Side-chain substitutions in a minibinder against a Motilimonas DUF3301 protein

The starting design is a 90-residue helical minibinder that rests two helices against its target, a DUF3301 domain-containing protein from Motilimonas. All structures and binding effects described here are computed predictions, and none has been measured.

Target sequence: MKDLLILFAVFLICMWFWQQRKQSERAKVLITKHCESLNLQLLSVAQKNICFRPGADFFRYTFEFEFSSDTESCYVGMLYLNGEYKYHFELPPYRV

Starting design: HHHHQLQQIRKKILKKLIAILIIAIKAMIKLLKKAKKIIKKVKNTKSEKAKREARKKINKINEKNQDKAMKEIMKNLAEIIKIIVAAAHQ

Structure prediction before any mutation:
Amino acid sequence: MKDLLILFAVFLICMWFWQQRKQSERAKVLITKHCESLNLQLLSVAQKNICFRPGADFFRYTFEFEFSSDTESCYVGMLYLNGEYKYHFELPPYRV
Amino acid sequence: HHHHQLQQIRKKILKKLIAILIIAIKAMIKLLKKAKKIIKKVKNTKSEKAKREARKKINKINEKNQDKAMKEIMKNLAEIIKIIVAAAHQ
Repeated sequence: MKDLLILFAVFLICMWFWQQRKQSERAKVLITKHCESLNLQLLSVAQKNICFRPGADFFRYTFEFEFSSDTESCYVGMLYLNGEYKYHFELPPYRV
Repeated sequence: HHHHQLQQIRKKILKKLIAILIIAIKAMIKLLKKAKKIIKKVKNTKSEKAKREARKKINKINEKNQDKAMKEIMKNLAEIIKIIVAAAHQ
């Protein structure tokens, strides 16, 4: 009994670390590509929060990123990751 | 005879699993201590810029701690696989 509990706990911890790393890397790739497609300079990326939901999309990750459109400005955008595949960007109005 | 050998192998694997749990717990405690310290510095400020800088700092520490913990966990998993392979060759 105790051996099975320990094995299950290790499995859950490993899955948790792997999931956090995977979503963080996915966010960085998505933000970088989005900024490149809009000719924006990416300045920084940071995770803001995690929200847990029951169902197929268990985790909602929120990332902030700072970007510049003209090397003198700094704007803050948001990326939302829902589950494994869904994502959504929100950008402020920025000067071209 | 063989039953005793299987119990020795089980104990070796169990020790490695417990080590993995300890690694994960230590990484979580280390993050919480560092995050608490950083949050204290910005607790009374209304500046959104200061809060964003604190979040960036915590996020960088978390990534570093997670990478370090994952490397140690993977090392322990590899040792478990070696134990299982060695037992299968017997």

Binder helix 1 lays Leu14, Leu17, Ile20, Leu21 and Ala24 along a hydrophobic helical face of the target, running from Ile6 to Ile13. Binder helix 2 covers the target's Phe17 and continues across a polar surface that includes several strands. Each round alters the best design so far, called the template, and is judged against it.

The opening round, R10A, removes a helix 1 arginine that forms a salt bridge with the target's Asp3. The modelled interface deteriorates. No reliable binding pose emerges, which suggests that this charge pair helps to position the binder.

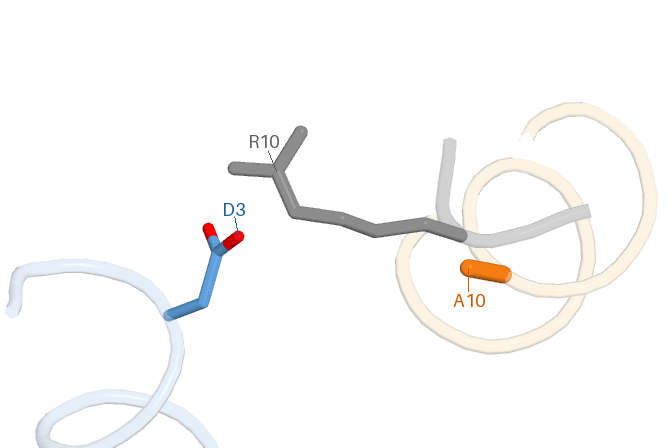
R10A beside the target's Asp3, with the old side chain in gray, the new one in orange and target residues in blue. Only one of the repeated predictions is pictured each time, with dashes for its possible hydrogen bonds; a bond that most other predictions lack is treated as absent in the text.

A69V enlarges a helix 2 alanine that only grazes the target's Phe17. The modelled interface improves, and Val69 enters the template. Its branched side chain sits against the ring, probably filling space that alanine leaves empty. Nearby, binder Met28 also meets Phe17, binder Leu21 reaches target Ile13, and binder Ile73 shifts from Phe17 to the target's Cys14.

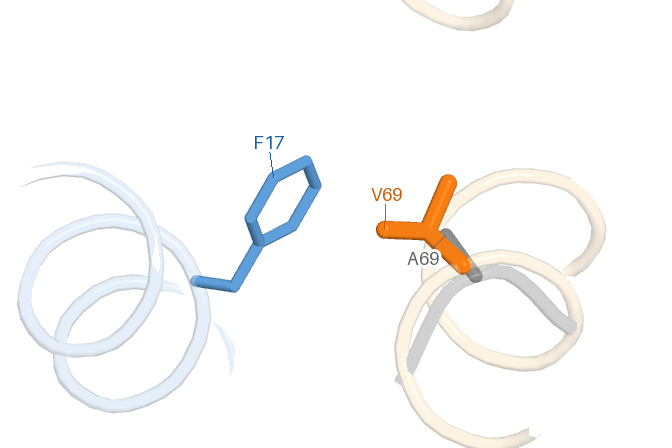
A69V with the target's Phe17.

R55K exchanges a helix 2 arginine that pairs with the target's Glu64 and lies against the like-charged Lys48. The modelled interface deteriorates sharply, and the binder can no longer be placed with confidence. Since lysine keeps the charge, the site seems to need arginine's reach or its broad, hydrogen-bonding guanidinium group.

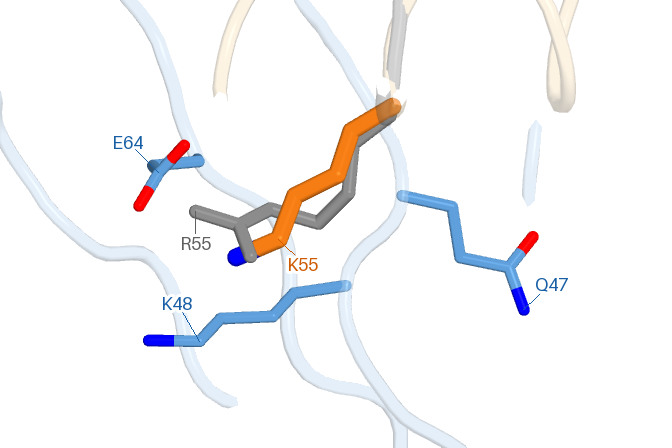
R55K among the target's Gln47, Lys48 and Glu64.

L17Y puts an aromatic ring in place of a helix 1 leucine that touches the target's Leu7 and Val10. Here the modelled interface deteriorates. Tyrosine touches the same residues, so the contacts do not explain the loss, though a rigid ring with a polar tip may fit this aliphatic surface less well.

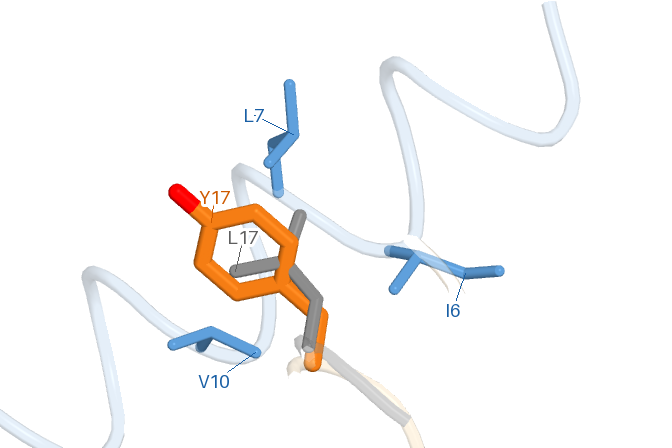
L17Y with the target's Ile6, Leu7 and Val10.

In helix 2, N62R replaces an asparagine that has no lasting contact with the target. The modelled interface improves, so Arg62 is carried forward. It just reaches the target's Gln47; greater length may help, but so light a touch is only a partial explanation.

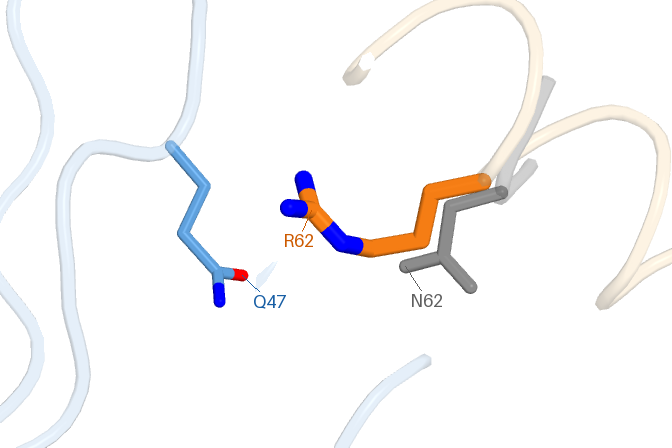
N62R near the target's Gln47.

L21I moves the branch point of a helix 1 side chain that lies on the target's Ala9, Val10 and Ile13. The modelled interface is essentially unchanged, and leucine stays. Isoleucine covers the same residues, apparently well enough, although binder Ala24 loses touch with target Phe17 and binder Ile73 with target Cys14.

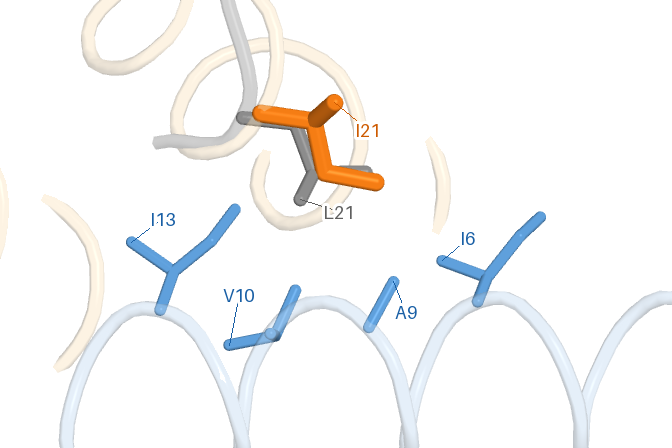
L21I with the target's Ile6, Ala9, Val10 and Ile13.

N59Y replaces a helix 2 asparagine that rests on the target's Ala46 and hydrogen-bonds to the backbone of Gln47. The modelled interface holds level, and the template keeps asparagine. Tyrosine hydrogen-bonds to the target's Ser24 and spreads over Lys28, Val45, Ala46, Gln47 and Phe63. The wider coverage may merely offset the lost backbone bond.

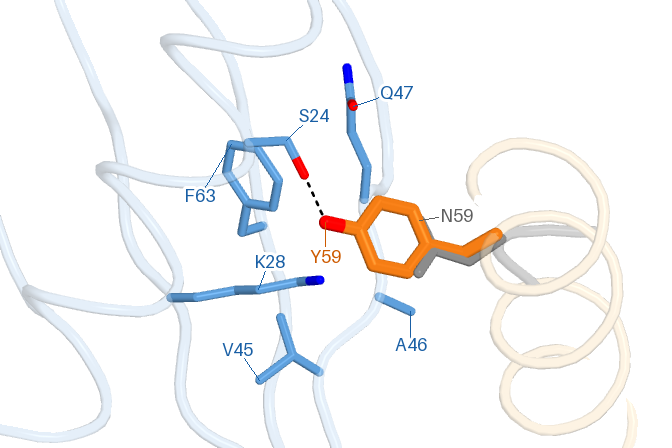
N59Y among the target's Ser24, Lys28, Val45, Ala46, Gln47 and Phe63.

K56Y alters a helix 2 lysine that makes a salt bridge with the target's Glu66. With this substitution the modelled interface deteriorates. Tyrosine leans on the target's Ser44 instead, and binder Arg55 loses its packing against target Glu64. A neutral ring is probably poor compensation for a charge pair on this acidic patch.

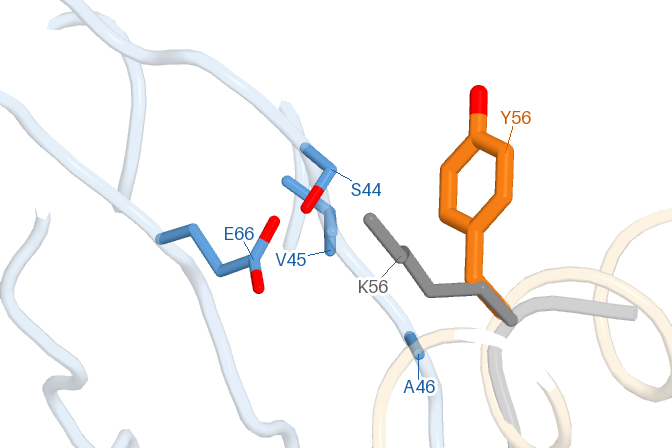
K56Y with the target's Ser44, Val45, Ala46 and Glu66.

A24G strips the methyl group from a helix 1 position in contact with the target's Ile13 and Phe17. The modelled interface improves, and Gly24 joins the template. Glycine only skims those residues, while binder Met28 gains contact with the target's Trp16. Although glycine usually destabilizes helices, the room it frees may let these two settle together more comfortably.

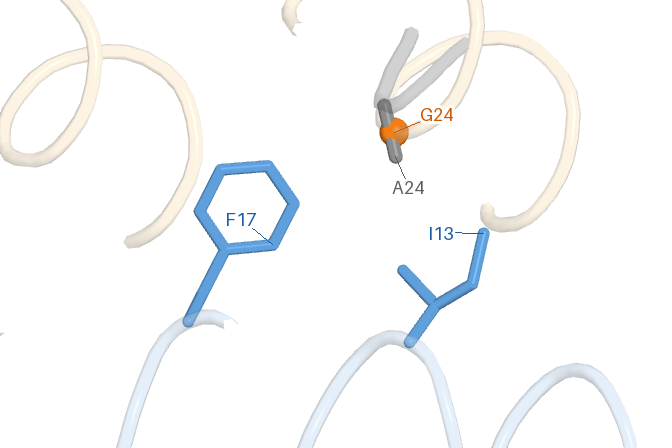
A24G facing the target's Ile13 and Phe17.

Q66N shortens a helix 2 glutamine that brushes the target's Phe17, Gln20 and Arg21. The result is an improved modelled interface, and Asn66 is retained. The shorter amide hydrogen-bonds to the backbone of Phe17, plausibly trading loose contacts for a well-placed one. Binder Glu63 also gains a hydrogen bond to target Ser24, while binder Leu21 slips off target Ile13.

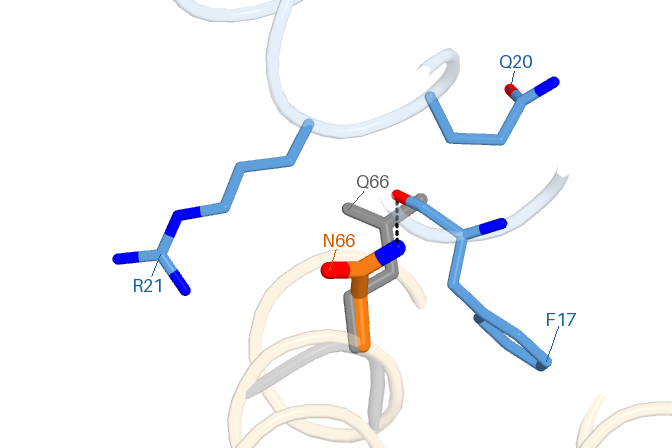
Q66N with the target's Phe17, Gln20 and Arg21.

R62Q swaps the binder's Arg62, by now settled against the target's Gln47, for a neutral amide. The modelled interface deteriorates. Glutamine makes only glancing contact with the target's Gln20 and Gln47, although binder Leu21 regains target Ile13. Arginine has outperformed both amides here, pointing to its length, its charge or both.

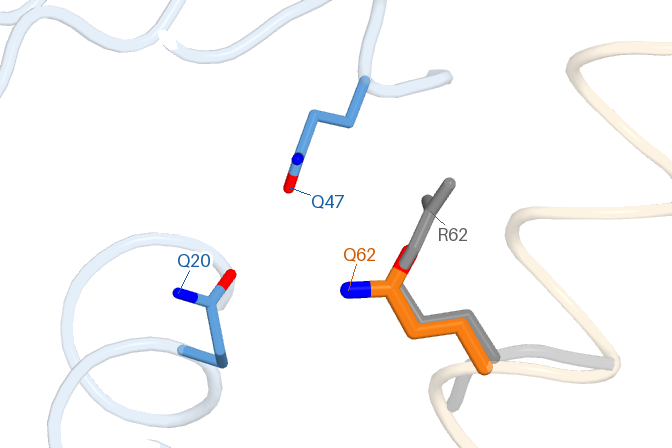
R62Q near the target's Gln20 and Gln47.

L32A trims a helix 1 leucine that makes no consistent contact with the target. Little changes in the modelled interface, and the substitution is not kept. Binder Leu21 again touches target Ile13, but alanine itself stays clear of the target, which probably accounts for the indifference.

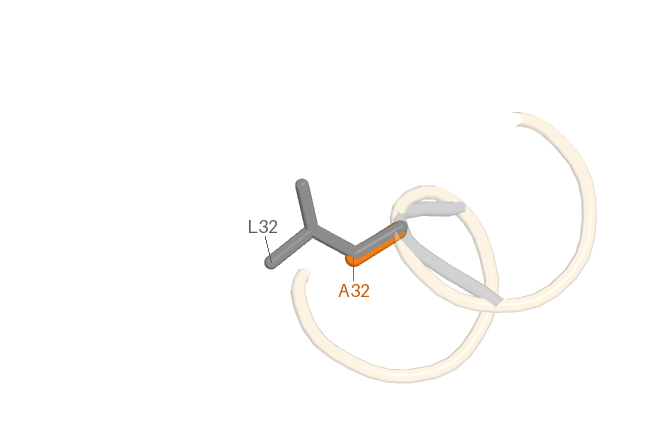
L32A, with no target residue close enough to be drawn.

K30E reverses the charge of a helix 1 lysine, likewise without a steady partner on the target. The modelled interface stays much the same, and lysine remains. Glutamate finds no partner either, so the charge is presumably too remote to matter.

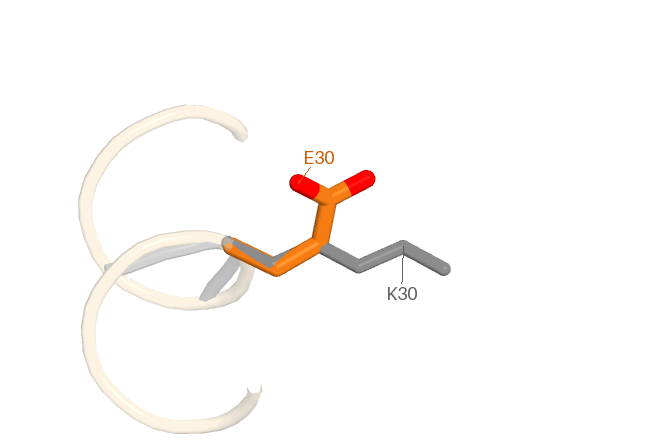
K30E, with no target residue near enough to be shown.

L21I returns on the updated template, where the leucine touches the target's Ala9 and Val10. Again the modelled interface holds steady, and leucine is retained. Isoleucine adds the target's Ile6 and Ile13 without evident benefit, suggesting that either isomer supplies enough hydrophobic surface.

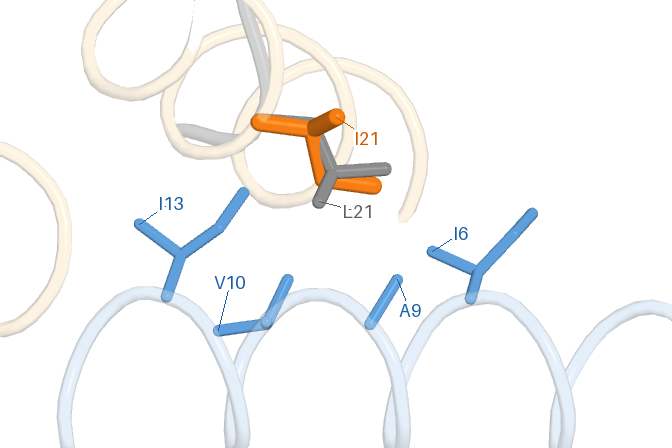
L21I on the updated template, with the target's Ile6, Ala9, Val10 and Ile13.

G24F installs a phenyl ring where the binder's glycine lies lightly against the target's Ile13 and Phe17. The modelled interface deteriorates severely. Phenylalanine contacts both residues, but binder Met28 loses the target's Trp16 and Phe17, and new contacts along helix 2 do not make up the difference. The ring probably wedges the helices apart, consistent with glycine also surpassing alanine.

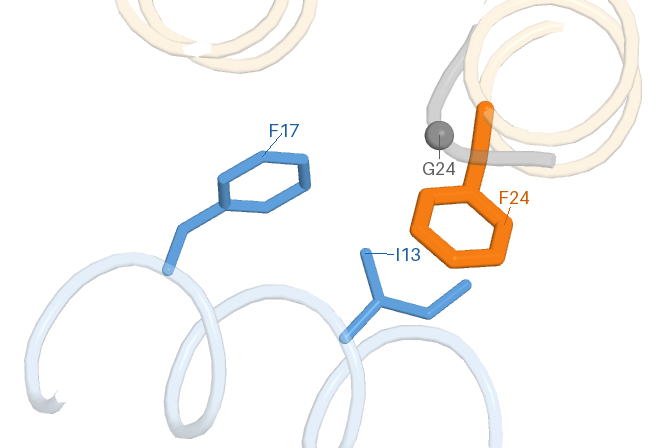
G24F against the target's Ile13 and Phe17.

L14Y replaces a helix 1 leucine resting on the target's Ile6. The modelled interface shows no real change, and the template stands. Tyrosine keeps that contact, perhaps because this position near the edge of the hydrophobic face has room for a ring.

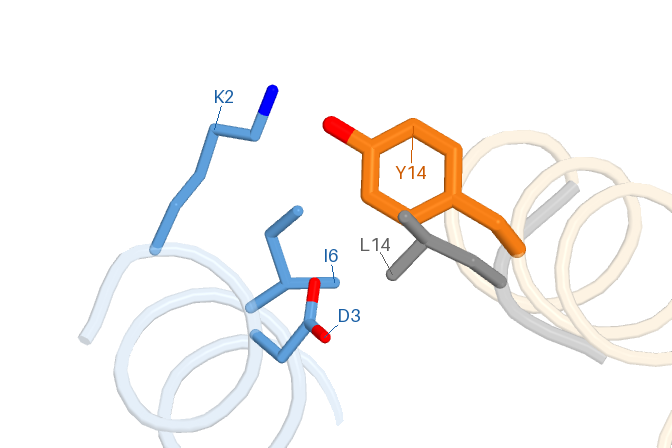
L14Y with the target's Lys2, Asp3 and Ile6.

The best design overall carries A24G/N62R/Q66N/A69V. Its interface is predicted with confidence and is greatly improved over that of the starting design.

Final design: HHHHQLQQIRKKILKKLIAILIIGIKAMIKLLKKAKKIIKKVKNTKSEKAKREARKKINKIREKNNDKVMKEIMKNLAEIIKIIVAAAHQ

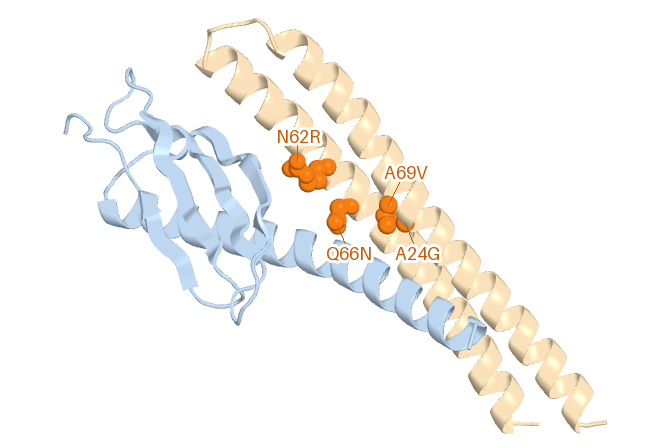
The final complex, with the target in pale blue, the binder in pale orange and side chains that differ from the start as orange spheres.

Against this target, the predictions favor a closely fitted hydrophobic core flanked by charge pairs. The binder's Arg10 should face the target's Asp3, Arg55 its Glu64 and Lys56 its Glu66, and even lysine is a poor substitute for Arg55. Along the target's hydrophobic helix, they favor leucine at binder position 17, leucine or isoleucine at 21, and glycine at 24, leaving Met28 to reach the target's Trp16 and Phe17. On helix 2, the preferred residues are valine at 69 against the target's Phe17, asparagine at 66 to bond with its backbone, and arginine at 62 beside the target's Gln47.

Tyrosine is tolerated at binder positions 14 and 59, and the substitutions tried at 30 and 32 make little difference. The changes to avoid are those that break the tested salt bridges, shorten Arg62 to an amide, or put an aromatic ring at binder position 17 or, especially, 24. Touching more of the target does not by itself improve predicted binding.